Student: What stands out on this target, a Fic family protein from Providencia alcalifaciens, is a tryptophan in a loop, followed directly by a proline. I have its sequence and that of a 75-residue minibinder.
Target: MRDKKNLTVDMVKDFHRYVMLGALPKYCGLFRDHEVRVLGASFKPAQPWDIPGKVSALVDWFNQKSTTHPIENASIFHAAFDTIHPISDGNGRTGRLLMNYMLVKAGYWPVNIRYAEDRLRYYDALSEFNKTGKADALTTLVAKRAKDQLDYCIHIARQKDLVRLVGIER
Starting binder: HFFFSFFFNSEYGRLLLSKLEELRKQGKEDAIEKIERIADELVEKNIDPELIFVILYAIAWDVQWDIERRRRRRR

The two are predicted to dock like this:
């Protein structure tokens, strides 16, 4: 029996198709077959022939049990996915979707990296993982946004209780 | 149909609909229509509702990301 806890390589490809919103319809859901350059990056993405094995290994790692905190695991997964850079476009979107999939499975609300507020710290954190293997900076950012999302959900819940008390919706 | 399936009194549903309304106010009706078509496809495939939420919410935030990125480039 396969349940929603087990990630598959096919799911990774499907996630790519979804985040592209119909863009690049003949390339969606496919690993790239060519070398790519990440603008300003100090790292080399995986060679095309290494992509299937590396993605499969990352998926296997995700499916193993871990004693590491779920936010750290999700952060490592995203950063490793970005380092492999397995698709021609949408690596960031796909990586963020996969990270949120892991967070929701672990009982968290999905988190949102915000361009205006987080962009530099986010890209610096991904670069740090690529250079050092350490996900500390990304984990810190994701943890902050996880807390912000929880605070927002509590705020919404309190508004519901207030509406019931004062009868505004009724 | 998508909204009825997602409205099982879910906080997920409220988060998603709130974000879509924010996108509508920013003139992103075309993106919302694409998101709704994806939602219909996922429902027809019997995809788990929590996974549907994660997918649609992430896409909605990617649209927000692009709005803010384009705003910065104009500066």
């Amino acid at each position: 029996m396969r349940d929603k806890k087990n990630l598959t390589v096919d799911m990774v490809k499907d996630f790519h198709r979804y985040v592209m919103l119909g863009a690049l319809p003949k390339y969606c859901g496919l690993f790239r077959d060519h070398e790519v350059r990440v603008l300003g990056a100090s790292f080399k993405p995986a060679q095309p022939w290494d992509i299937p094995g590396k993605v499969s290994a990352l998926v296997d790692w995700f499916n193993q049990k871990s004693t590491t905190h779920p936010i750290e695991n999700a952060s490592i997964f995203h950063a490793a996915f970005d380092t492999i850079h397995p698709i021609s476009d949408g690596n960031g979107r796909t990586g963020r979707l996969l990270m949120n999939y892991m967070l929701v499975k672990a009982g968290y609300w999905p988190v949102n990296i915000r361009y205006a507020e987080d962009r530099l710290r986010y890209y610096d954190a991904l670069s740090e993982f690529n250079k050092t293997g350490k996900a500390d900076a990304l984990t810190t950012l994701v943890a902050k946004r996880a807390k912000d999302q929880l605070d927002y959900c509590i705020h919404i819940a309190r508004q519901k209780d207030l509406v019931r008390l004062v009868g505004i919706e009724r | 149909h998508f909204f009825f399936s997602f409205f099982f009194n879910s906080e997920y549903g409220r988060l998603l609909l709130s974000k879509l309304e924010e996108l509508r106010k920013q003139g992103k009706e075309d993106a919302i229509e694409k998101i709704e078509r994806i939602a219909d496809e996922l429902v027809e495939k019997n995809i788990d509702p929590e996974l549907i939420f994660v997918i649609l919410y992430a896409i909605a935030w990617d649209v927000q990301w692009d709005i803010e990125r384009r705003r910065r480039r104009r500066r």
What does the binder do with that tryptophan?

Tutor: That is the target's Trp109, and the binder's Glu11, Tyr12 and Leu15 all lie against it. Nearby, the binder's Phe53 and Tyr57 cover the target's Pro110. Further along, binder residues Ile38, Leu42 and Ile55 meet the target's Tyr18, while Trp65 and Glu68 sit at its Tyr115. The structures and the binding outcomes are all computed, not measured, so any of them could be wrong, and whether any design really binds is unknown.

Student: The first design has Glu11→Lys/Ile55→Thr/Tyr57→Lys. Glu11 touches the target's Trp109, Ile55 sits among Phe15, Tyr18 and Leu97, and Tyr57 covers Pro110 and hydrogen-bonds to Gln149. Should I expect binding to stay intact, or change?

Tutor: Change, and much for the worse, by prediction; the starting design remains the incumbent. Lys11 still meets Trp109, but Thr55 loses Phe15, and Lys57 swaps the Gln149 hydrogen bond for one to Asn112. Threonine is smaller and more polar than isoleucine, so it may fill that greasy spot less well, though the three changes can't be separated.

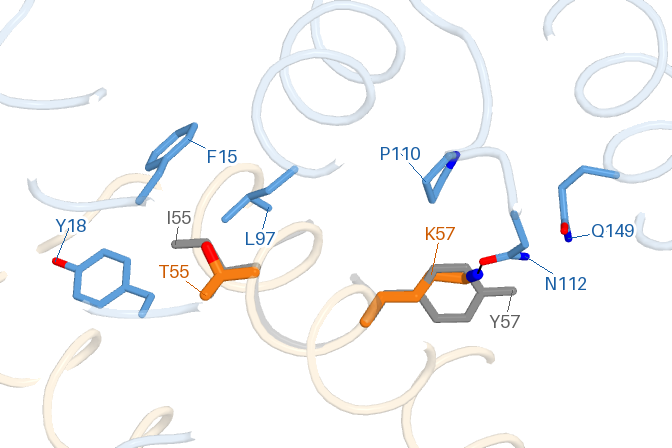
Close-up of Tyr57→Lys and Ile55→Thr, with old side chains gray, new ones orange, and target residues including Phe15, Tyr18, Pro110 and Gln149 blue. Dashes in these pictures mark polar contacts in a single prediction; the description keeps to bonds found in a majority of the models.

Student: Next, Glu11→Leu/Leu42→Ile/Phe53→Leu. In the incumbent, Glu11 lies on the target's Trp109, Leu42 on Tyr18 and Phe53 on Pro110. In deciding what to keep, should we expect this design to bind worse than the incumbent?

Tutor: Yes, it is predicted to bind worse, so nothing carries forward. Leu11 adds Cys153 to Trp109 and Ile42 keeps Tyr18, but Leu53 has no lasting contact with the target. Leucine lacks phenylalanine's broad ring, which may be why Pro110 is lost.

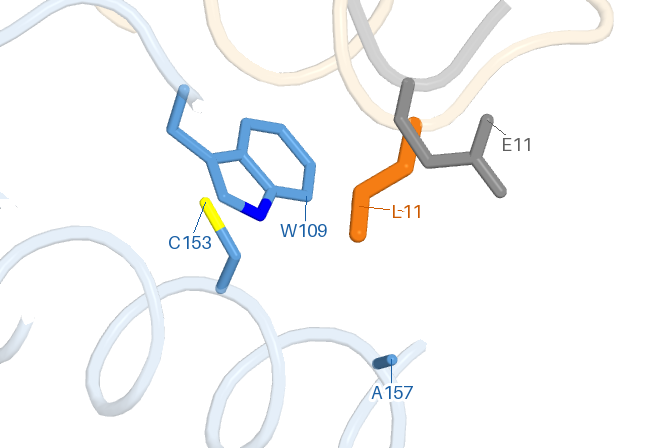
Close-up of Glu11→Leu beside the target's Trp109 and Cys153.

Student: Then Tyr57→Asn/Trp61→Ala/Asp62→Ala. Tyr57 holds the target's Pro110 and Gln149, Trp61 stacks against and hydrogen-bonds to Asn112, and Asp62 touches Arg93 and forms a salt bridge with Arg96. Does this design lose affinity?

Tutor: Yes, the prediction is a plain loss, and the incumbent stays. Asn57 makes no steady contact, Ala61 only grazes Asn112, and Ala62 keeps Arg93 alone. Alanine has no charge to pair with Arg96, which may contribute, but three side chains shrink at once and the blame can't be divided.

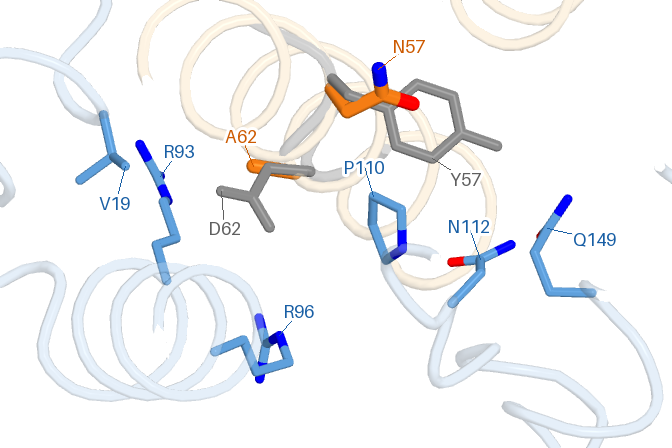
Close-up of Asp62→Ala and Tyr57→Asn near the target's Arg93, Arg96, Pro110 and Gln149.

Student: Now Lys34→Arg/Ile38→Phe/Ile59→His. Lys34 touches the target's Leu21, Ile38 touches Tyr18, and Ile59 nestles against Tyr18, Val19 and Leu21. Would binding stay intact or change?

Tutor: Change, for the better, according to the prediction, so all three changes carry forward. Arg34 has only a faint touch on Leu21. Phe38 reaches Leu21 and Gly22 as well as Tyr18, and His59 hydrogen-bonds to Tyr18's backbone while keeping Val19 and Leu21. Phenylalanine's larger greasy surface may help, but no change is tested alone.

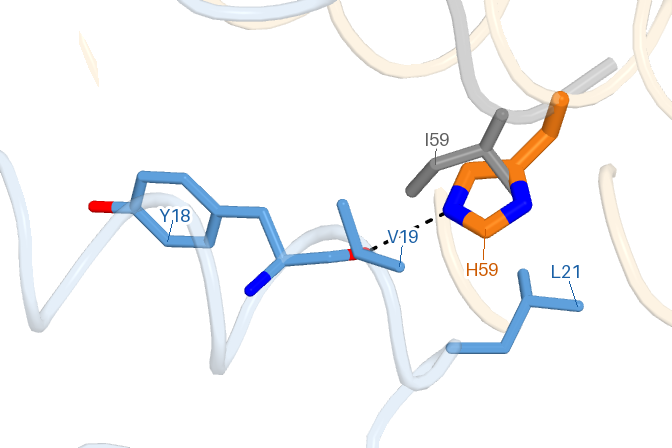
Close-up of Ile59→His beside the target's Tyr18, Val19 and Leu21.

Student: On that new incumbent comes Arg34→Leu/Glu50→Tyr/Val54→Met. Arg34 hardly meets the target's Leu21, Glu50 touches Val104 and pairs with Lys105, and Val54 sits on Asn100, Tyr101 and Val104. Is this one to drop as a weaker binder than the incumbent?

Tutor: Yes, its predicted binding is worse, and the incumbent stands. Leu34 and Tyr50 have no lasting contact, and Met54 gives up Asn100. Tyrosine carries no negative charge to answer Lys105, a likely part of the cost.

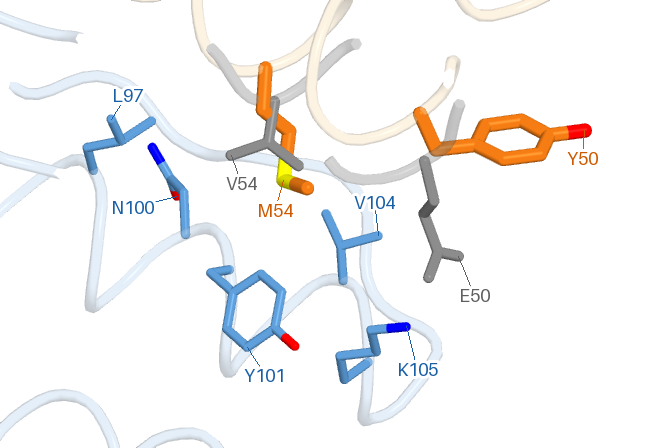
Close-up of Val54→Met and Glu50→Tyr near the target's Asn100, Tyr101, Val104 and Lys105.

Student: Next is Tyr57→His/Trp61→Ala/Arg72→Leu. Tyr57 still holds the target's Pro110 and Gln149, Trp61 lies on Asn112 and Arg114, and Arg72 lies on Tyr115 with a like charge, Arg119, close by. Does the design lose affinity?

Tutor: No, it is predicted to gain affinity. The three changes join Arg34, Phe38 and His59 in a new incumbent. His57 keeps both of Tyr57's contacts, Ala61 just brushes Asn112, and Leu72 covers Tyr115 and Ala116. Removing a positive charge near Arg119 may ease some repulsion. Trp61→Ala also appeared in a losing trio, so its effect alone stays unknown.

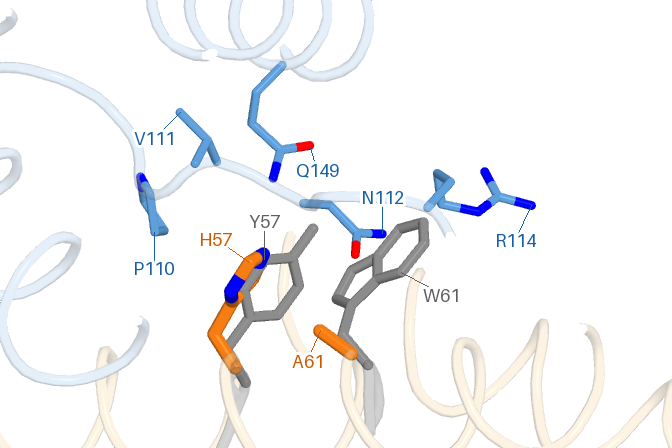
Close-up of Tyr57→His and Trp61→Ala near the target's Pro110, Asn112, Arg114 and Gln149.

Student: Now Ser18→Ala/Lys19→Gln/Arg69→Lys. Ser18 hydrogen-bonds to the target's Tyr152 and rests on it, Lys19 touches Tyr152 and hydrogen-bonds to Gln149, and Arg69 lies on Tyr115. Intact, or changed?

Tutor: Intact: the prediction is about level, and the incumbent is kept. Ala18 rests on Tyr152 and Ile156, Gln19 has no steady contact, and Lys69 stays on Tyr115. Alanine's small nonpolar side chain may make up for the lost hydrogen bond.

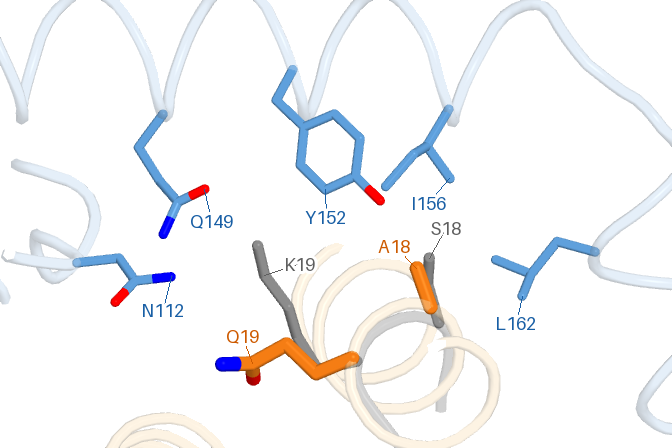
Close-up of Ser18→Ala and Lys19→Gln near the target's Gln149, Tyr152 and Ile156.

Student: Then Glu11→Ala/Ser18→Lys/Glu68→Tyr. Glu11 touches the target's Trp109 and Ser18 its Tyr152. Glu68 lies on Tyr115 and Ala116, hydrogen-bonds to their backbone and forms a salt bridge with Arg114. Should we expect this design to be worse than the incumbent?

Tutor: Yes, far worse in the prediction, so the incumbent is unchanged. Ala11 keeps Trp109, Lys18 only skims Tyr152 and Ile156, and Tyr68 retains just Tyr115. Neutral tyrosine can't replace glutamate's salt bridge with Arg114, a probable factor among the three.

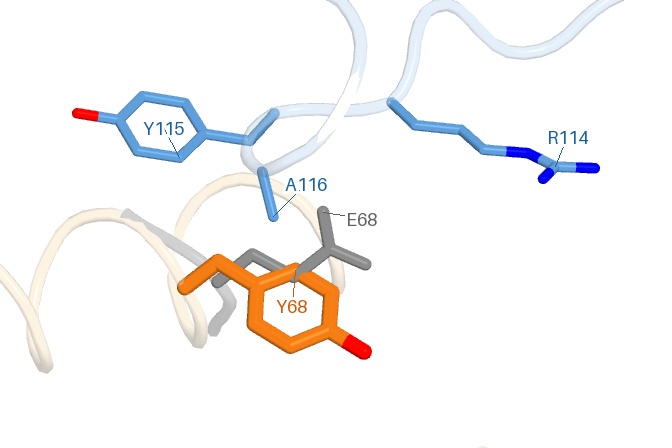
Close-up of Glu68→Tyr beside the target's Arg114, Tyr115 and Ala116.

Student: Next, Tyr12→Glu/Ile55→Leu/Gln64→Ile. Tyr12 lies on the target's Trp109, Ile55 on Tyr18 and Leu97, and Gln64 is at most glancing against Arg114. Is affinity lost?

Tutor: Yes, by a large margin in the prediction, and the incumbent holds. The modelled complex is too uncertain to read any new contacts, so they can't explain the result. Trading an aromatic ring for a charge against Trp109 is one suspect, no more.

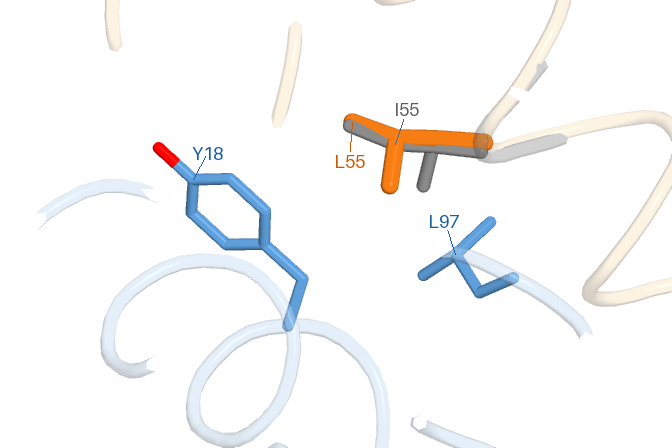
Close-up of Ile55→Leu beside the target's Tyr18 and Leu97.

Student: Now Phe38→Arg/Ala61→Ile/Gln64→Met. Phe38 covers the target's Tyr18 and Leu21, Ala61 grazes Asn112, and Gln64 grazes Arg114. Does binding hold or shift?

Tutor: It holds, with predicted binding about equal to the incumbent's, which we keep. Arg38 still covers Tyr18 and Leu21 and adds hydrogen bonds to the backbone of Arg17, Tyr18 and Met20. Ile61 settles on Asn112, and Met64 is as marginal as Gln64. Arginine's long chain can offer both greasy contact and hydrogen bonds, perhaps offsetting the lost ring.

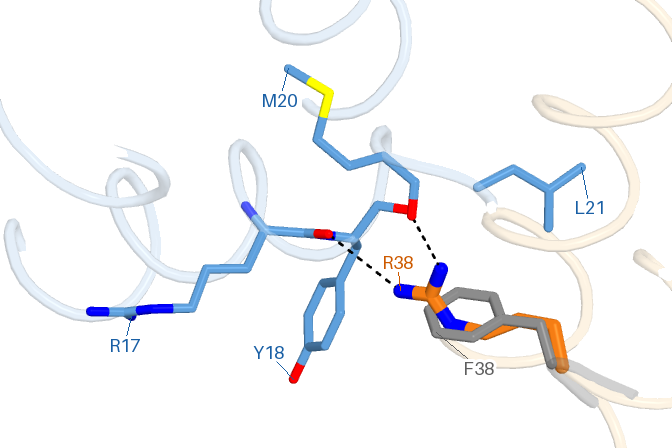
Close-up of Phe38→Arg near the target's Arg17, Tyr18, Met20 and Leu21.

Student: Then Glu11→Pro/Leu51→Ile/His57→Phe. Glu11 meets the target's Trp109, Leu51 meets Phe15, Tyr18 and Tyr101, and His57 holds Pro110 and Gln149. Would this one rank below the incumbent?

Tutor: No, it is predicted to be about the same, so the incumbent remains. Pro11 keeps Trp109, Ile51 loses only Tyr18, and Phe57 covers Pro110 and Val111 without the Gln149 hydrogen bond. Position 57 still has an aromatic ring for Pro110, which may be what matters there.

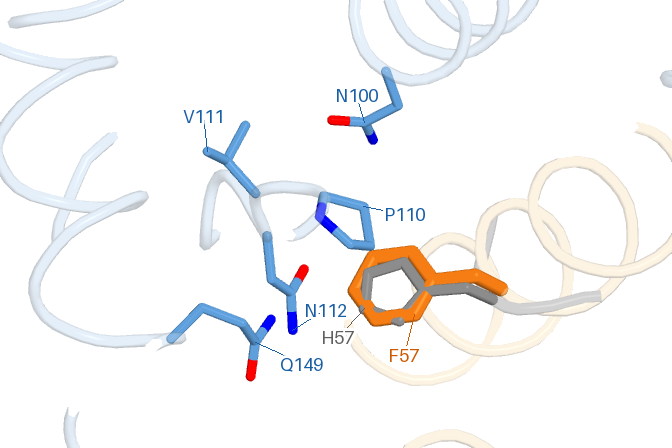
Close-up of His57→Phe near the target's Pro110, Val111 and Gln149.

Student: Next, Ser18→Gly/Glu68→Phe/Arg69→Asn. Ser18 holds the target's Tyr152, Glu68 has its salt bridge to Arg114 plus contacts at Tyr115 and Ala116, and Arg69 lies on Tyr115. Does this cost affinity?

Tutor: Yes, a large predicted loss; the incumbent stays. Gly18 hardly reaches Tyr152. Phe68 still covers Tyr115 and Ala116 but has neither the salt bridge nor the hydrogen bonds, and Asn69 adds a hydrogen bond to Tyr115. Again an uncharged side chain can't pair with Arg114, which fits the loss without proving the cause.

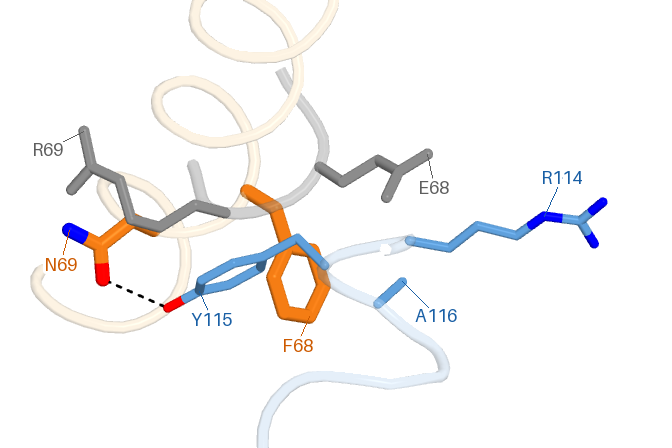
Close-up of Glu68→Phe and Arg69→Asn near the target's Arg114, Tyr115 and Ala116.

Student: Now Leu15→Arg/Glu22→Val/Gln64→Asp. Leu15 sits among the target's Trp109, Gln149, Tyr152 and Cys153, Glu22 hydrogen-bonds to Tyr152, and Gln64 grazes Arg114. Any change to expect?

Tutor: Yes, much for the worse, as predicted, and the incumbent is retained. Arg15 keeps Trp109 and Tyr152 and hydrogen-bonds to Gln149, but loses Cys153. Val22 and Asp64 make no steady contact. A charged arginine may suit this largely greasy pocket poorly.

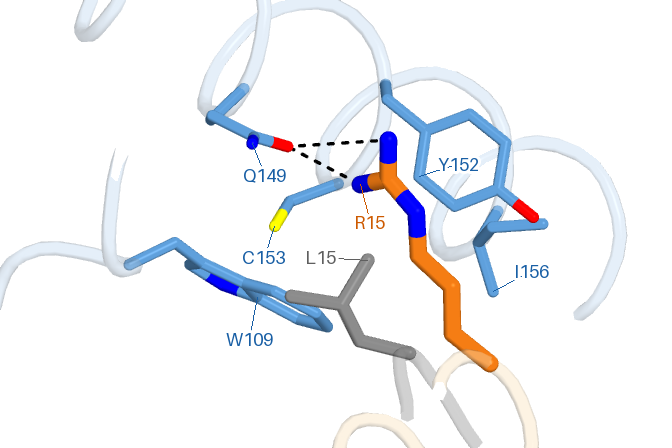
Close-up of Leu15→Arg near the target's Trp109, Gln149, Tyr152 and Cys153.

Student: Then Leu15→Met/Ile47→Val/Gln64→Asn. Leu15 has the same four neighbors, Ile47 grazes the target's Tyr18, and Gln64 grazes Arg114. Keep it, or is it weaker than the incumbent?

Tutor: Weaker, the prediction says, so the incumbent stays. Met15 gains Pro110 but loses Tyr152, Val47 is as marginal as before, and Asn64 touches nothing steadily. Binder residues Ser18 and Lys19 also drop their packing against Tyr152. Those losses fit the result, but the contacts don't show which change causes it.

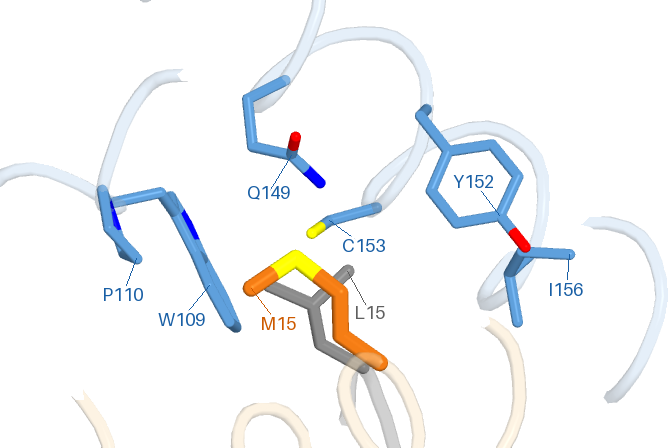
Close-up of Leu15→Met near the target's Trp109, Pro110, Tyr152 and Cys153.

Student: Next, Glu22→Arg/Phe53→Met/Leu72→Glu. Glu22 hydrogen-bonds to the target's Tyr152, Phe53 covers Trp109 and Pro110, and Leu72 covers Tyr115 and Ala116. Is affinity preserved?

Tutor: No, some is lost by prediction, and the incumbent is kept. Arg22 only skims Tyr152 and Met53 has no steady contact. Glu72 stays on Tyr115, hydrogen-bonds to it and forms a salt bridge with Arg119, yet that doesn't rescue the design. Methionine, like leucine earlier, lacks the ring that covers Pro110, a plausible reason.

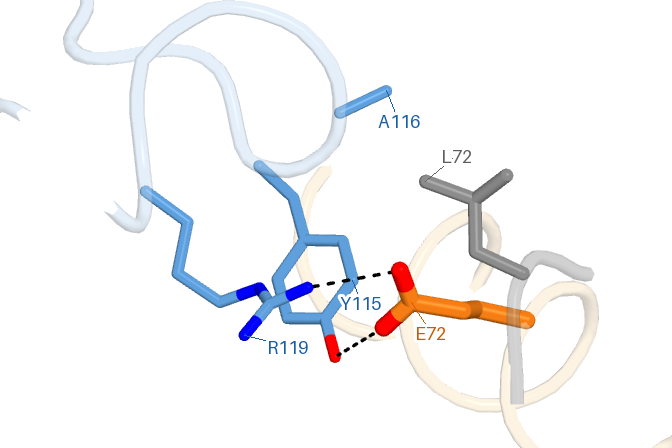
Close-up of Leu72→Glu near the target's Tyr115, Ala116 and Arg119.

Student: Now Val54→Leu/Glu68→Leu/Arg73→Leu. Val54 rests on the target's Asn100, Tyr101 and Val104, Glu68 holds Arg114, Tyr115 and Ala116, and Arg73 grazes Tyr115. Intact or altered?

Tutor: Altered, with a far worse prediction, so the incumbent stands. Leu54 keeps its contacts and adds Pro110, Leu68 keeps only Tyr115, and Leu73 has no steady contact. Leucine can't form the salt bridge with Arg114, the likeliest weakness visible here.

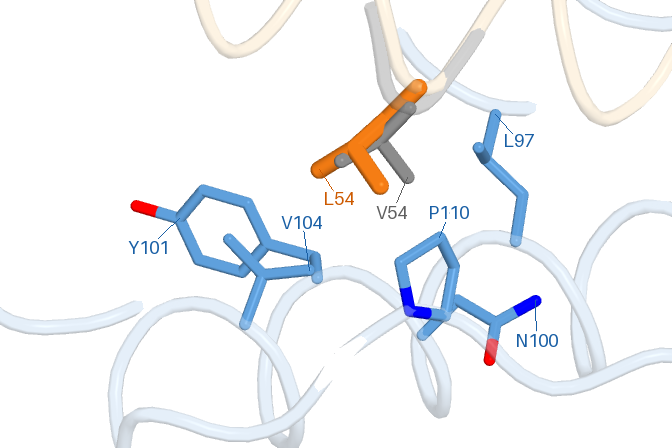
Close-up of Val54→Leu near the target's Asn100, Tyr101, Val104 and Pro110.

Student: Then Arg69→Glu/Leu72→Tyr/Arg73→Lys. Arg69 lies on the target's Tyr115, Leu72 on Tyr115 and Ala116, and Arg73 only grazes Tyr115. Would it bind worse than the incumbent?

Tutor: No, about the same, by prediction, so the incumbent is not replaced. Glu69 and Tyr72 both stay on Tyr115, though Tyr72 leaves Ala116, and Lys73 is as marginal as Arg73. The shared contact with Tyr115 may be enough at this edge.

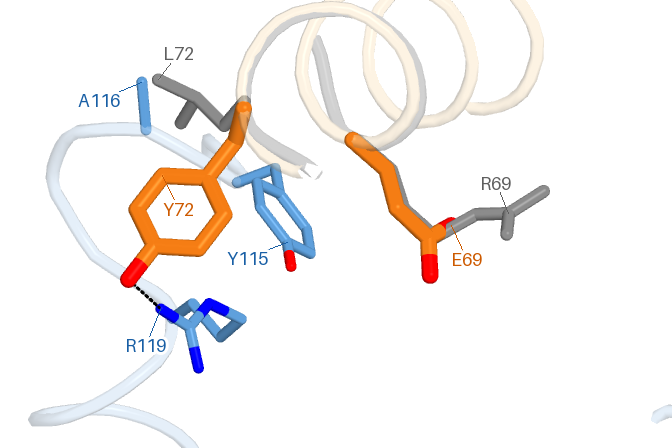
Close-up of Leu72→Tyr and Arg69→Glu near the target's Tyr115, Ala116 and Arg119.

Student: So which design comes out best overall?

Tutor: The one with Arg34, Phe38, His57, His59, Ala61 and Leu72, predicted to bind better than the start.
Best design: HFFFSFFFNSEYGRLLLSKLEELRKQGKEDAIERIERFADELVEKNIDPELIFVILHAHAADVQWDIERRRLRRR

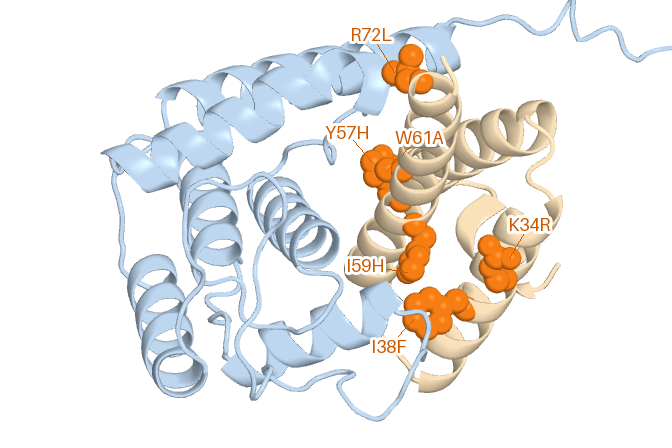
The whole complex, target pale blue and binder pale orange, with side chains that differ from the start as orange spheres.

Student: What does this target want from a binder?

Tutor: The predictions favor a glutamate at binder position 68, beside the target's Arg114, Tyr115 and Ala116. Tyrosine, phenylalanine and leucine there all came in designs that fell far behind, though always with other changes. Around Trp109 and Pro110, they favor leucine at 15 and phenylalanine at 53. At 57 an aromatic ring does well: histidine and phenylalanine held up, while lysine and asparagine came with losses.

At the target's Tyr18, keep isoleucine at 55, since threonine and leucine both came in much weaker designs. Position 38 accepts phenylalanine or arginine. Valine at 54 and glutamate at 50 look worth keeping, on thinner evidence.

Some places are forgiving. Position 18 tolerates alanine, but lysine and glycine came with large losses. Position 61 does without tryptophan, and 72 accepts leucine or tyrosine. Avoid giving up the charge at 68 or the ring at 53, and don't count on one new salt bridge to repay lost contacts elsewhere. Since changes came in threes, these are leanings, not proofs.